# An antibody Fv against an IS110-like transposase domain

The binder covers a surface where helices meet strands and loops. One side offers exposed aromatic and aliphatic side chains, and the other offers charged residues and accessible backbone near the end of a helix. The target is a Bacteroidota protein, known as transposase IS110-like N-terminal domain-containing protein.

Target sequence: MRTVSGLDVHKDSIFMCILDEQGKKREEKFGVTTREIKRLSSVMHTHYVREVCMESTGIYWIPIWRLLENDFALLLVNPQFLKQLPGRKSDVS

Starting Fv: VH: EVKLQESGPSLVKPSQTLSLTCSVTGDSITDKKWSWIRQFPGNRLEYMGFVSRFGYTYYNPSLKSRISITRDTSKNQYYLDLNSVTTEDTAVYYCANASFEYWGQGTTVTVSS VL: DIELTQSPATLSVTPGNSVSISCRASQSFSTEAQQKLLFWYQQKSHESPRLLIKYLSTLESGIPSRFSGSGSGTDFTLSINSVETEDLAVYFCQQQVQPPRTFGGGTKLEIK

The predicted pose of the binder on its target:
Amino acid sequence: MRTVSGLDVHKDSIFMCILDEQGKKREEKFGVTTREIKRLSSVMHTHYVREVCMESTGIYWIPIWRLLENDFALLLVNPQFLKQLPGRKSDVS
Amino acid sequence: EVKLQESGPSLVKPSQTLSLTCSVTGDSITDKKWSWIRQFPGNRLEYMGFVSRFGYTYYNPSLKSRISITRDTSKNQYYLDLNSVTTEDTAVYYCANASFEYWGQGTTVTVSS
Amino acid sequence: DIELTQSPATLSVTPGNSVSISCRASQSFSTEAQQKLLFWYQQKSHESPRLLIKYLSTLESGIPSRFSGSGSGTDFTLSINSVETEDLAVYFCQQQVQPPRTFGGGTKLEIK
């Protein structure tokens, strides 16, 4: 079983949730600057994330996608899909 | 300027392993995700897989039992191994970066007895 | 897998006229964000593919403004206004919404 990450991308922030193989959650809020996105990548890498599900509105996700696409297998999900994931709640973390 | 160049044999016999090299210049392979794509006769393109910046791999499920992508950071090269080939694996093989902005020239591999 | 079906398979046009190439997805790209993960490539004879349009409608650097992309849901379009003879190529769409990344079957543009 693999550790997975979900990202909820907003205009000025990214809400991250990592769910590990034992069902333990780690949640953290990040900014949207290049430095903050690199920090996000490092945290997910440290927690053995390989696949990242991302949810966003508008175009705010594109810079984040471009920086993370080299690091992880990315999936851009719709809100209905996220509601079906185990342990996933609404976009507030 | 980033450049990618495929190399390897142009002819492989059925049941053997196809092994290709992608040589990258103008960028470090540890900084990006690097992919293999192939194009069959009749133009159909198939994404085969990648190696990530962290060294993790993803393989197209259609190939997962036969494909291996590896890299050698000291030579700035990454590799494709495709096991147990058949004539259906005859294609032009391309390497490319994650955003598909840079493609190699392609190398034609024919699988024939 | 998300399957992309392009039509027509071959398109013949007189220089100066405009054309549209269709790409239909087997699954709906339900959100505006997902719809942005549709890309177009141009491949001339004996060459590798070349990125043409990224993120649905953004031209790659160096691509003439006569090219444009649009679409939503399952239906996506590459448009070429005032086709030039150098546009002779096969055009492919590609999705990056979910792995594996997949390509359309291609549309060959012929110049008359």
């Amino acid at each position: 079983m693999r550790t997975v990450s979900g990202l909820d991308v907003h205009k000025d922030s990214i809400f991250m949730c990592i769910l590990d193989e034992q069902g333990k959650k780690r949640e953290e809020k990040f900014g949207v600057t290049t430095r903050e996105i690199k920090r996000l990548s490092s945290v997910m890498h440290t927690h053995y994330v390989r696949e990242v599900c991302m949810e966003s509105t508008g175009i705010y996700w594109i810079p984040i996608w471009r920086l993370l696409e080299n690091d992880f297998a990315l999936l851009l999900v719709n809100p209905q899909f996220l509601k079906q994931l185990p342990g996933r709640k609404s976009d507030v973390s | 300027e980033v450049k990618l160049q495929e190399s390897g044999p142009s002819l492989v016999k059925p049941s053997q392993t196809l092994s290709l090299t992608c040589s990258v210049t103008g960028d470090s392979i540890t900084d990006k995700k690097w992919s293999w794509i192939r194009q069959f006769p009749g133009n159909r393109l198939e994404y085969m897989g990648f190696v990530s910046r962290f060294g993790y791999t993803y393989y197209n499920p259609s190939l997962k039992s036969r494909i291996s992508i590896t890299r050698d950071t000291s030579k700035n090269q990454y590799y494709l191994d495709l096991n147990s080939v058949t004539t259906e694996d005859t294609a032009v093989y391309y390497c490319a970066n994650a955003s598909f902005e840079y493609w190699g020239q392609g190398t034609t591999v024919t699988v024939s007895s | 897998d998300i399957e992309l079906t392009q039509s027509p398979a071959t398109l013949s046009v007189t220089p100066g006229n405009s054309v549209s190439i269709s790409c239909r997805a087997s699954q709906s790209f339900s959100t505006e964000a997902q719809q942005k993960l549709l890309f177009w490539y141009q491949q001339k004879s004996h060459e590798s593919p070349r990125l043409l349009i990224k993120y649905l409608s953004t031209l790659e650097s160096g691509i003439p403004s006569r090219f444009s992309g649009s679409g939503s849901g399952t239906d996506f379009t590459l448009s070429i206004n005032s086709v030039e003879t150098e546009d002779l190529a096969v055009y492919f769409c590609q999705q990056q919404v979910q792995p594996p990344r997949t390509f359309g079957g291609g549309t060959k543009l012929e110049i008359k």

Every structure and binding verdict here is a computed prediction, not a measurement. H: and L: mark the binder's heavy and light chains, each numbered sequentially, and unprefixed residues belong to the target. The baseline is the best design so far.

## L:Y55V and L:V97I

L:Y55 rests against W61 and I62, while L:V97 hydrogen-bonds to L76, backbone to backbone. Could you tell me whether these substitutions improve affinity?

No, predicted affinity drops, and the model cannot place the candidate reliably. Valine may cover the hydrophobic patch less well than tyrosine, though either substitution could be responsible.

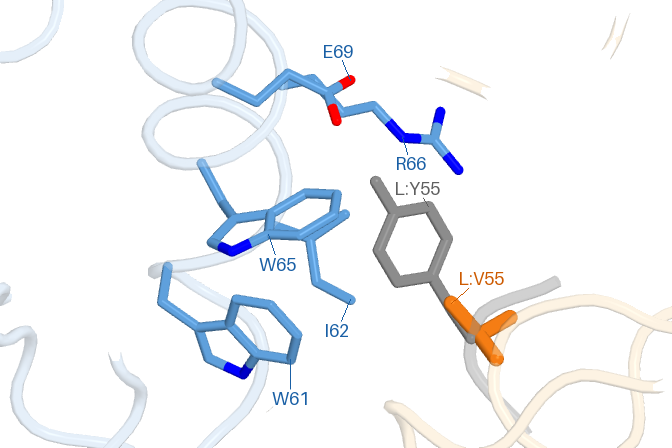
L:Y55V near W61, I62 and R66, with the old side chain gray, the new one orange and target residues blue. The close-ups each come from a single predicted structure, whose polar contacts are dashed; the description keeps to bonds found in a majority of the models.

## L:E32N and L:A33R

L:E32 grazes G58, and L:A33 sits against W61 and L76. Can we order this pair without worrying about losing binding?

No, binding is expected to drop. L:N32 finds no lasting contact. L:R33 keeps alanine's partners, touches S56 and T57, and hydrogen-bonds to the S56 backbone. A long, charged side chain may suit this hydrophobic spot poorly despite the added contacts.

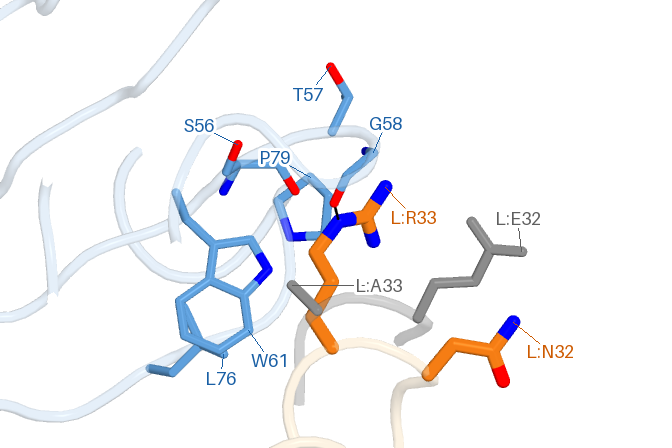
L:A33R and L:E32N with S56, T57, G58, W61 and L76.

## H:F54K and H:Y56D

H:F54 lies against H45, D71 and F72. H:Y56 touches R50 and hydrogen-bonds to H45. Where does this candidate land relative to the baseline?

Below it in the prediction, with no dependable pose. Opposite charges for D71 and R50 look attractive on paper, but may not repay the loss of both rings.

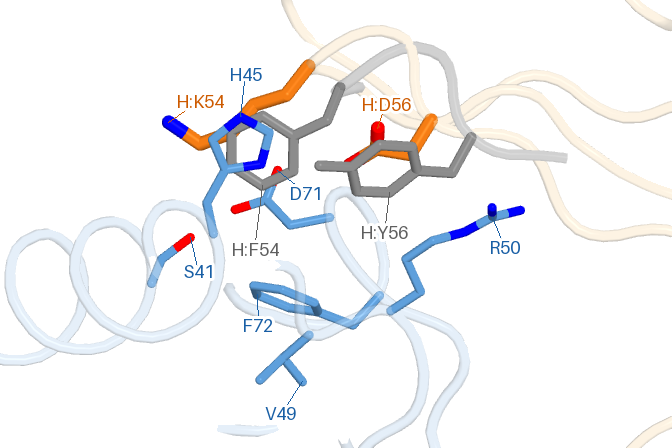
H:F54K and H:Y56D with H45, R50, D71 and F72.

## L:A33T and L:Q34A

L:A33 contacts W61 and L76, and L:Q34 hydrogen-bonds to the L76 backbone. Is this pair enhancing, neutral or detrimental?

Neutral, as modelled. L:T33 hydrogen-bonds to W61 and the G58 backbone. L:A34 still touches L76 but loses the hydrogen bond, while L:S30 forms one to that backbone, perhaps compensating. The baseline stays.

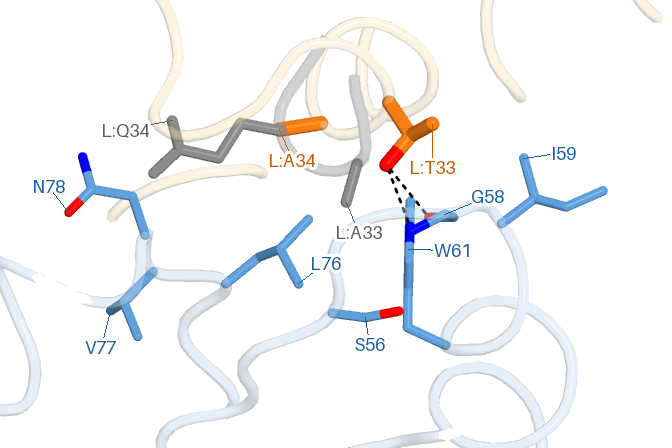
L:A33T and L:Q34A with G58, W61, L76 and V77.

## H:F50V and H:F54E

H:F50 covers A73, and H:F54 meets H45, D71 and F72. Do these substitutions weaken or strengthen binding?

They weaken predicted binding greatly, leaving the pose uncertain. Plausibly, valine falls short of A73 and glutamate is repelled by D71, but we cannot separate their effects.

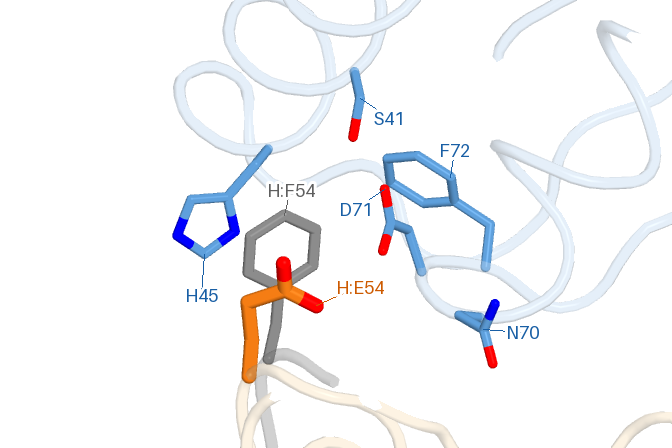
H:F54E, laid onto the earlier design's pose, with H45, D71 and F72.

## L:A33W and L:K36L

L:A33 and L:K36 both touch W61, and the alanine also meets L76. Would you say these larger or greasier replacements improve affinity?

No, computed affinity falls. Both still touch W61, and L:W33 extends along T57 to I59, hydrogen-bonding to the S56 backbone. However, it leaves L76, L:Y55 leaves I62, and the salt bridge from H:E101 to R66 disappears. The bulky ring may be displacing the interface.

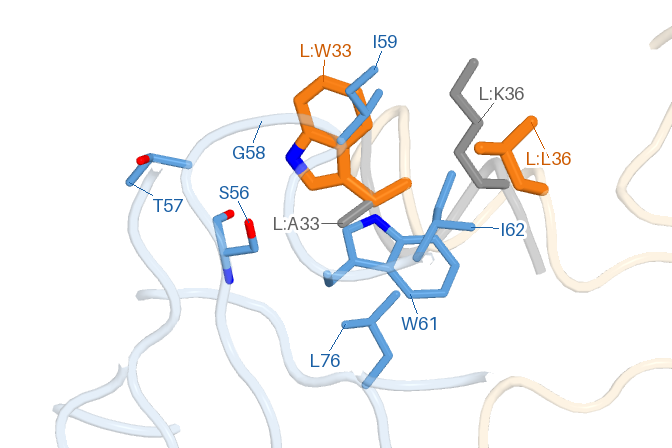
L:A33W and L:K36L with S56, T57, G58, W61, I62 and L76.

## L:A33V and L:Q96Y

L:A33 lies on W61 and L76, while L:Q96 only brushes W65 and E69. Can we order this candidate without losing binding?

Yes, predicted binding holds about steady. L:Y96 settles against W65, while L:V33 keeps L76 but gives up W61. Gain and loss may cancel, and neither substitution is kept.

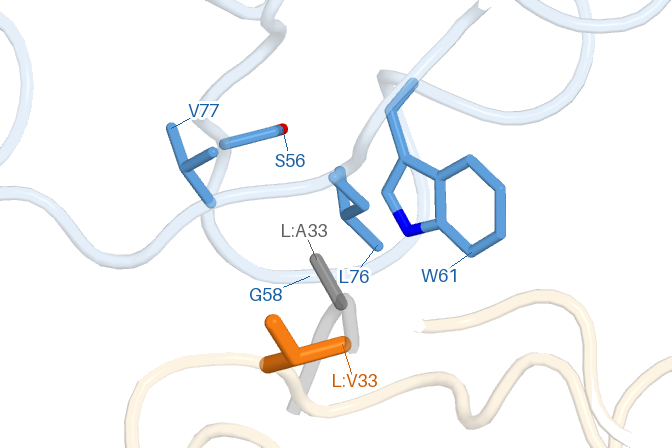
L:A33V with G58, W61 and L76.

## L:L37I and L:Y55R

L:L37 nestles against W61, W65 and L76, and L:Y55 against W61 and I62. Where does this pair land?

Below the baseline, by prediction. L:I37 retains leucine's partners. L:R55 abandons tyrosine's and brings positive charge close to R66, whose salt bridge with H:E101 is lost. As with valine here, losing the ring is a likely cost, now compounded by repulsion.

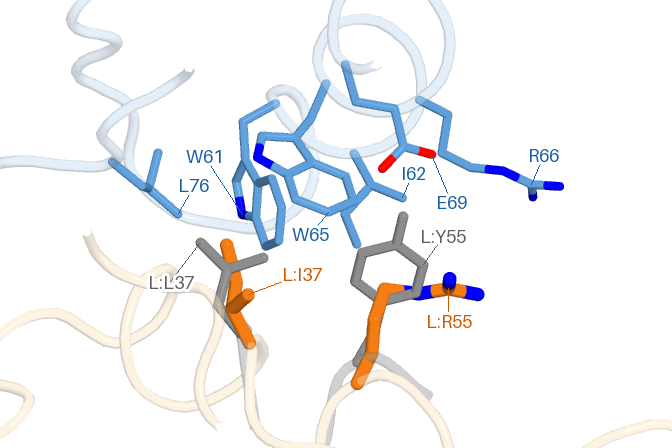
L:L37I and L:Y55R with W61, I62, W65, R66 and L76.

## H:S52Y and L:R101S

H:S52 skims N70 and D71, and L:R101 forms a salt bridge with E69. How would you classify the effect: enhancing, neutral or detrimental?

Strongly detrimental in the model, which finds no convincing pose. Tyrosine may crowd the space around N70 and D71, and serine cannot supply the salt bridge. Either could matter.

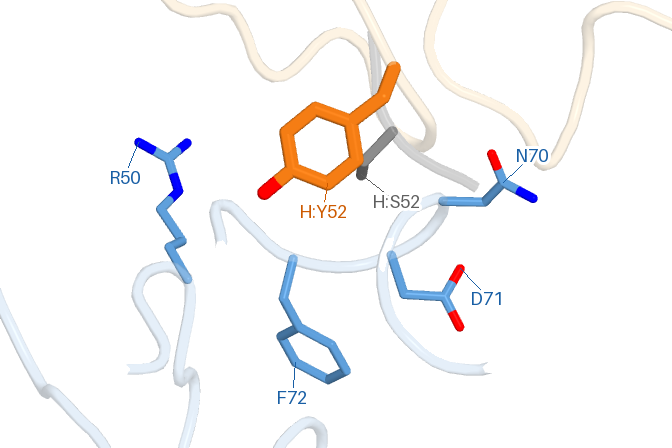
H:S52Y with N70, D71 and F72.

## H:Y56R and L:A33V

H:Y56 hydrogen-bonds to H45 and leans on R50, while L:A33 touches W61 and L76. Is binding weakened or strengthened?

Weakened, the prediction says. H:R56 touches H45 and hydrogen-bonds to the V49 backbone, but sits near the like-charged R50. H:K32 and H:R53 stop packing against N70, and H:K33 loses its bond to F72. L:V33 now meets M54, E55 and W61. Since that valine appeared in a neutral candidate, arginine is the likelier culprit.

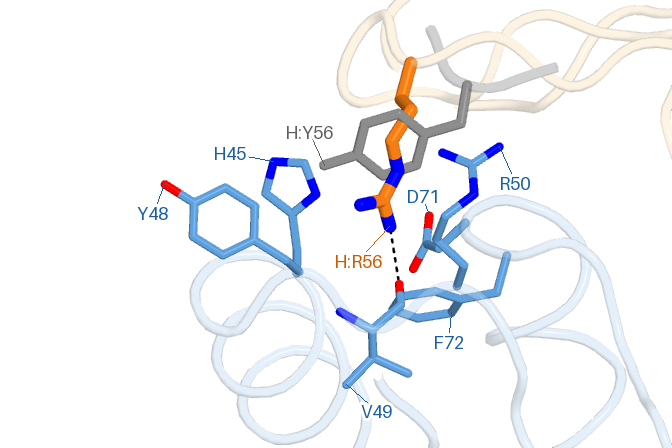
H:Y56R with H45, V49 and R50.

## H:K33R and L:K36G

H:K33 hydrogen-bonds to the backbones of E69 and F72, and its own backbone bonds to N70. L:K36 rests on W61. Can you tell me whether this pair improves affinity?

No, modelled affinity is steady. H:R33 reproduces lysine's hydrogen bonds, and L:G36 scarcely reaches W61, suggesting that this contact is dispensable. We keep the starting design.

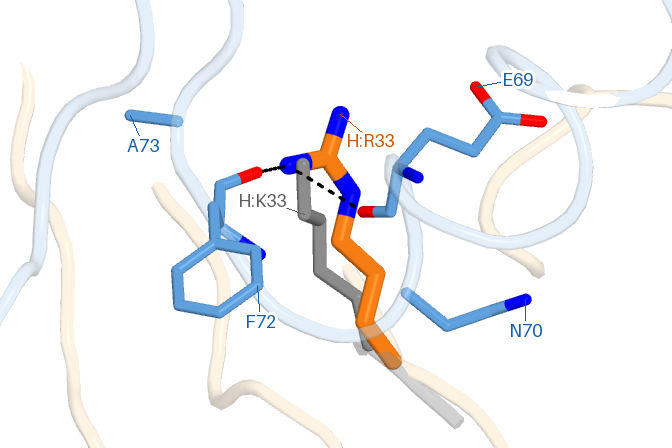
H:K33R with E69, N70 and F72.

## H:S52T and H:Y56H

H:S52 makes only glancing contact with N70 and D71, and H:Y56 engages H45 and R50. Can we order these without fear of losing binding?

Yes, predicted binding improves, and this becomes the baseline. H:T52 packs against D71 and F72. H:H56 stays on R50 but leaves H45, and H:R53 stops packing against N70. Threonine's extra methyl may fill a space too tight for tyrosine, while histidine preserves a ring beside R50. The credit belongs to the pair.

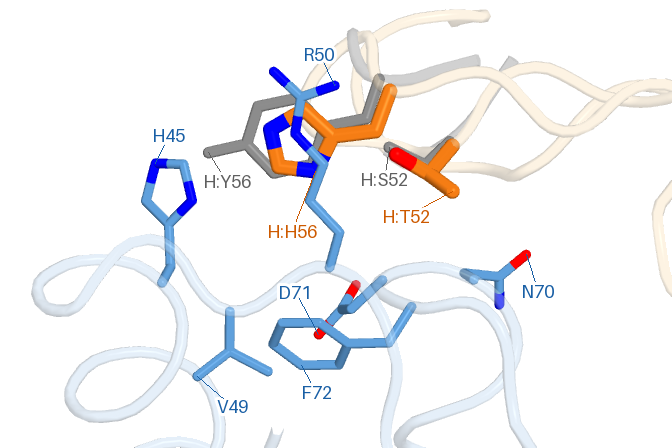
H:Y56H and H:S52T with H45, R50, D71 and F72.

## H:K33R and L:K36G

In the new baseline, H:K33 still bonds to E69, N70 and F72, and L:K36 still touches W61. Where does this pair land now?

Above the baseline in the prediction, so both are carried forward. H:R33 keeps the hydrogen bonds and also packs against E69, while L:G36 hardly meets W61. H:Y58 picks up A73 and the R50 backbone, and the L:R101 salt bridge to E69 re-forms. The altered CDR-H2 may allow a better fit: a previously neutral pair can help in another background.

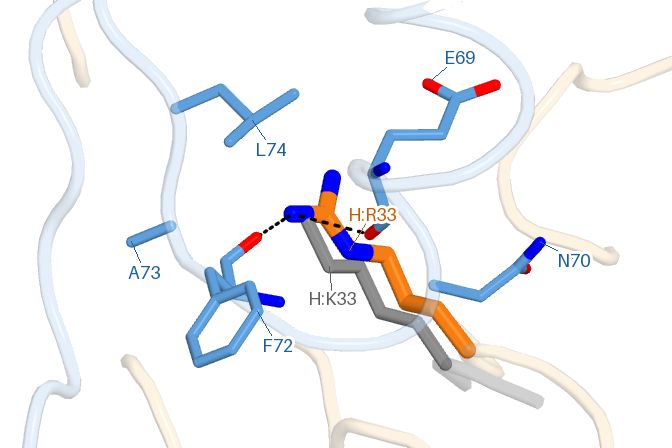
H:K33R with E69, N70, F72 and A73.

## H:F54P and L:G36K

H:F54 contacts H45, D71 and F72, while L:G36 is nearly clear of W61. Enhancing, neutral or detrimental?

Detrimental, as computed. L:K36 regains W61, but H:P54 touches only D71, and both H:A98 and L:R101 let go of E69. Those losses may contribute, though we cannot assign them to either substitution. The baseline stays.

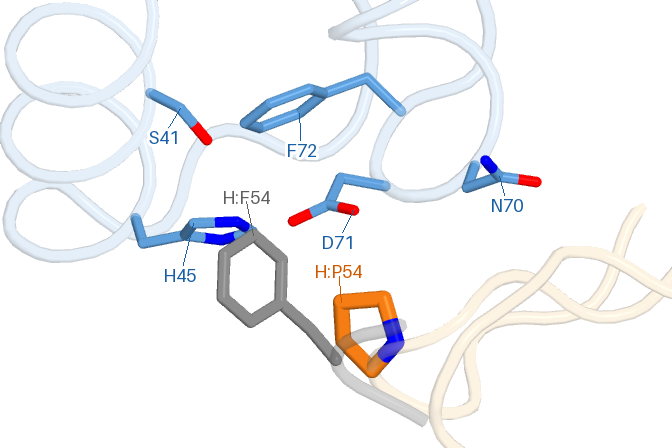
H:F54P with H45, D71 and F72.

## H:W34I and H:F54P

H:W34 has no persistent target contact, and H:F54 lies on H45, D71 and F72. Does this pair weaken or strengthen binding?

It strengthens predicted binding and is kept. H:I34 also stays clear of the target, and H:P54 again touches only D71. H:K32 trades packing against N70 for a backbone hydrogen bond, H:R53 packs against N70 again, and H:Y58 meets E51, while the L:R101 salt bridge goes. The loops may have shifted, but the contacts do not clearly explain the gain, and proline alone cannot claim it.

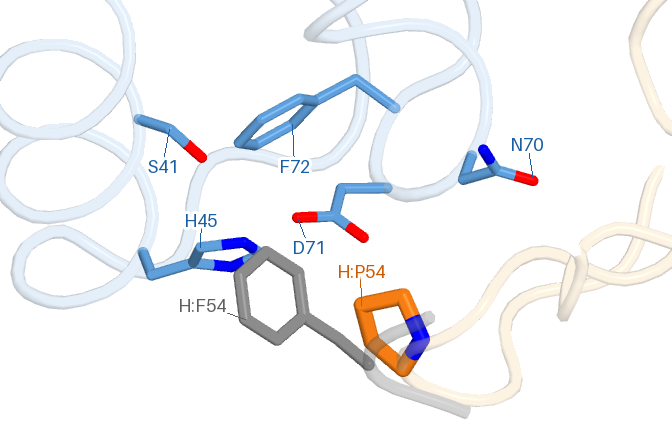
H:F54P with H45, N70, D71 and F72.

## What the target wants

The best design carries H:K33R, H:W34I, H:S52T, H:F54P, H:Y56H and L:K36G. It has a confidently modelled interface and is predicted to bind far better than the start.

Final Fv: VH: EVKLQESGPSLVKPSQTLSLTCSVTGDSITDKRISWIRQFPGNRLEYMGFVTRPGHTYYNPSLKSRISITRDTSKNQYYLDLNSVTTEDTAVYYCANASFEYWGQGTTVTVSS VL: DIELTQSPATLSVTPGNSVSISCRASQSFSTEAQQGLLFWYQQKSHESPRLLIKYLSTLESGIPSRFSGSGSGTDFTLSINSVETEDLAVYFCQQQVQPPRTFGGGTKLEIK

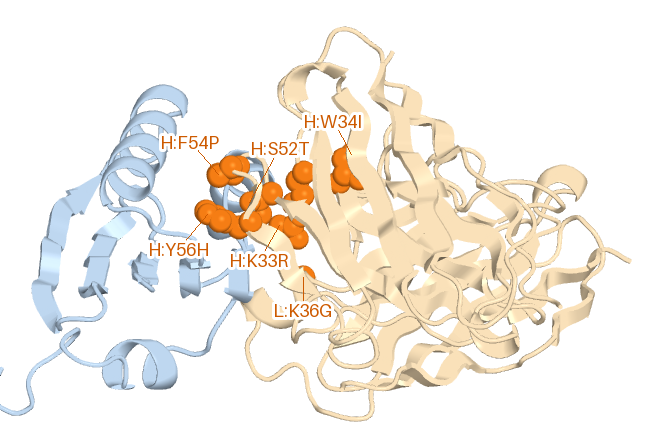
The final complex, with the target pale blue, the binder pale orange and changed side chains as orange spheres.

Around E69 to F72, the predictions favor hydrogen bonding: H:R33 reaches the target backbone, the backbones of H:T30, H:K32, H:R33 and H:R53 engage N70, and H:R53 pairs its charge with D71. Nearby they favor compact H:T52, a ring at H:56 against R50, and aromatic H:F50 and H:Y58 over A73. H:54 accepts phenylalanine or, in a suitable background, proline.

Over W61, I62, W65 and L76, they favor aromatic L:Y55, aliphatic L:L37 and a small residue at L:33, with L:Q34 bonding to the L76 backbone.

Since every substitution came paired, the cautions are inferences: avoid bulk at L:33 and H:52, charged replacements at H:54 and H:56, and added positive charge beside R66.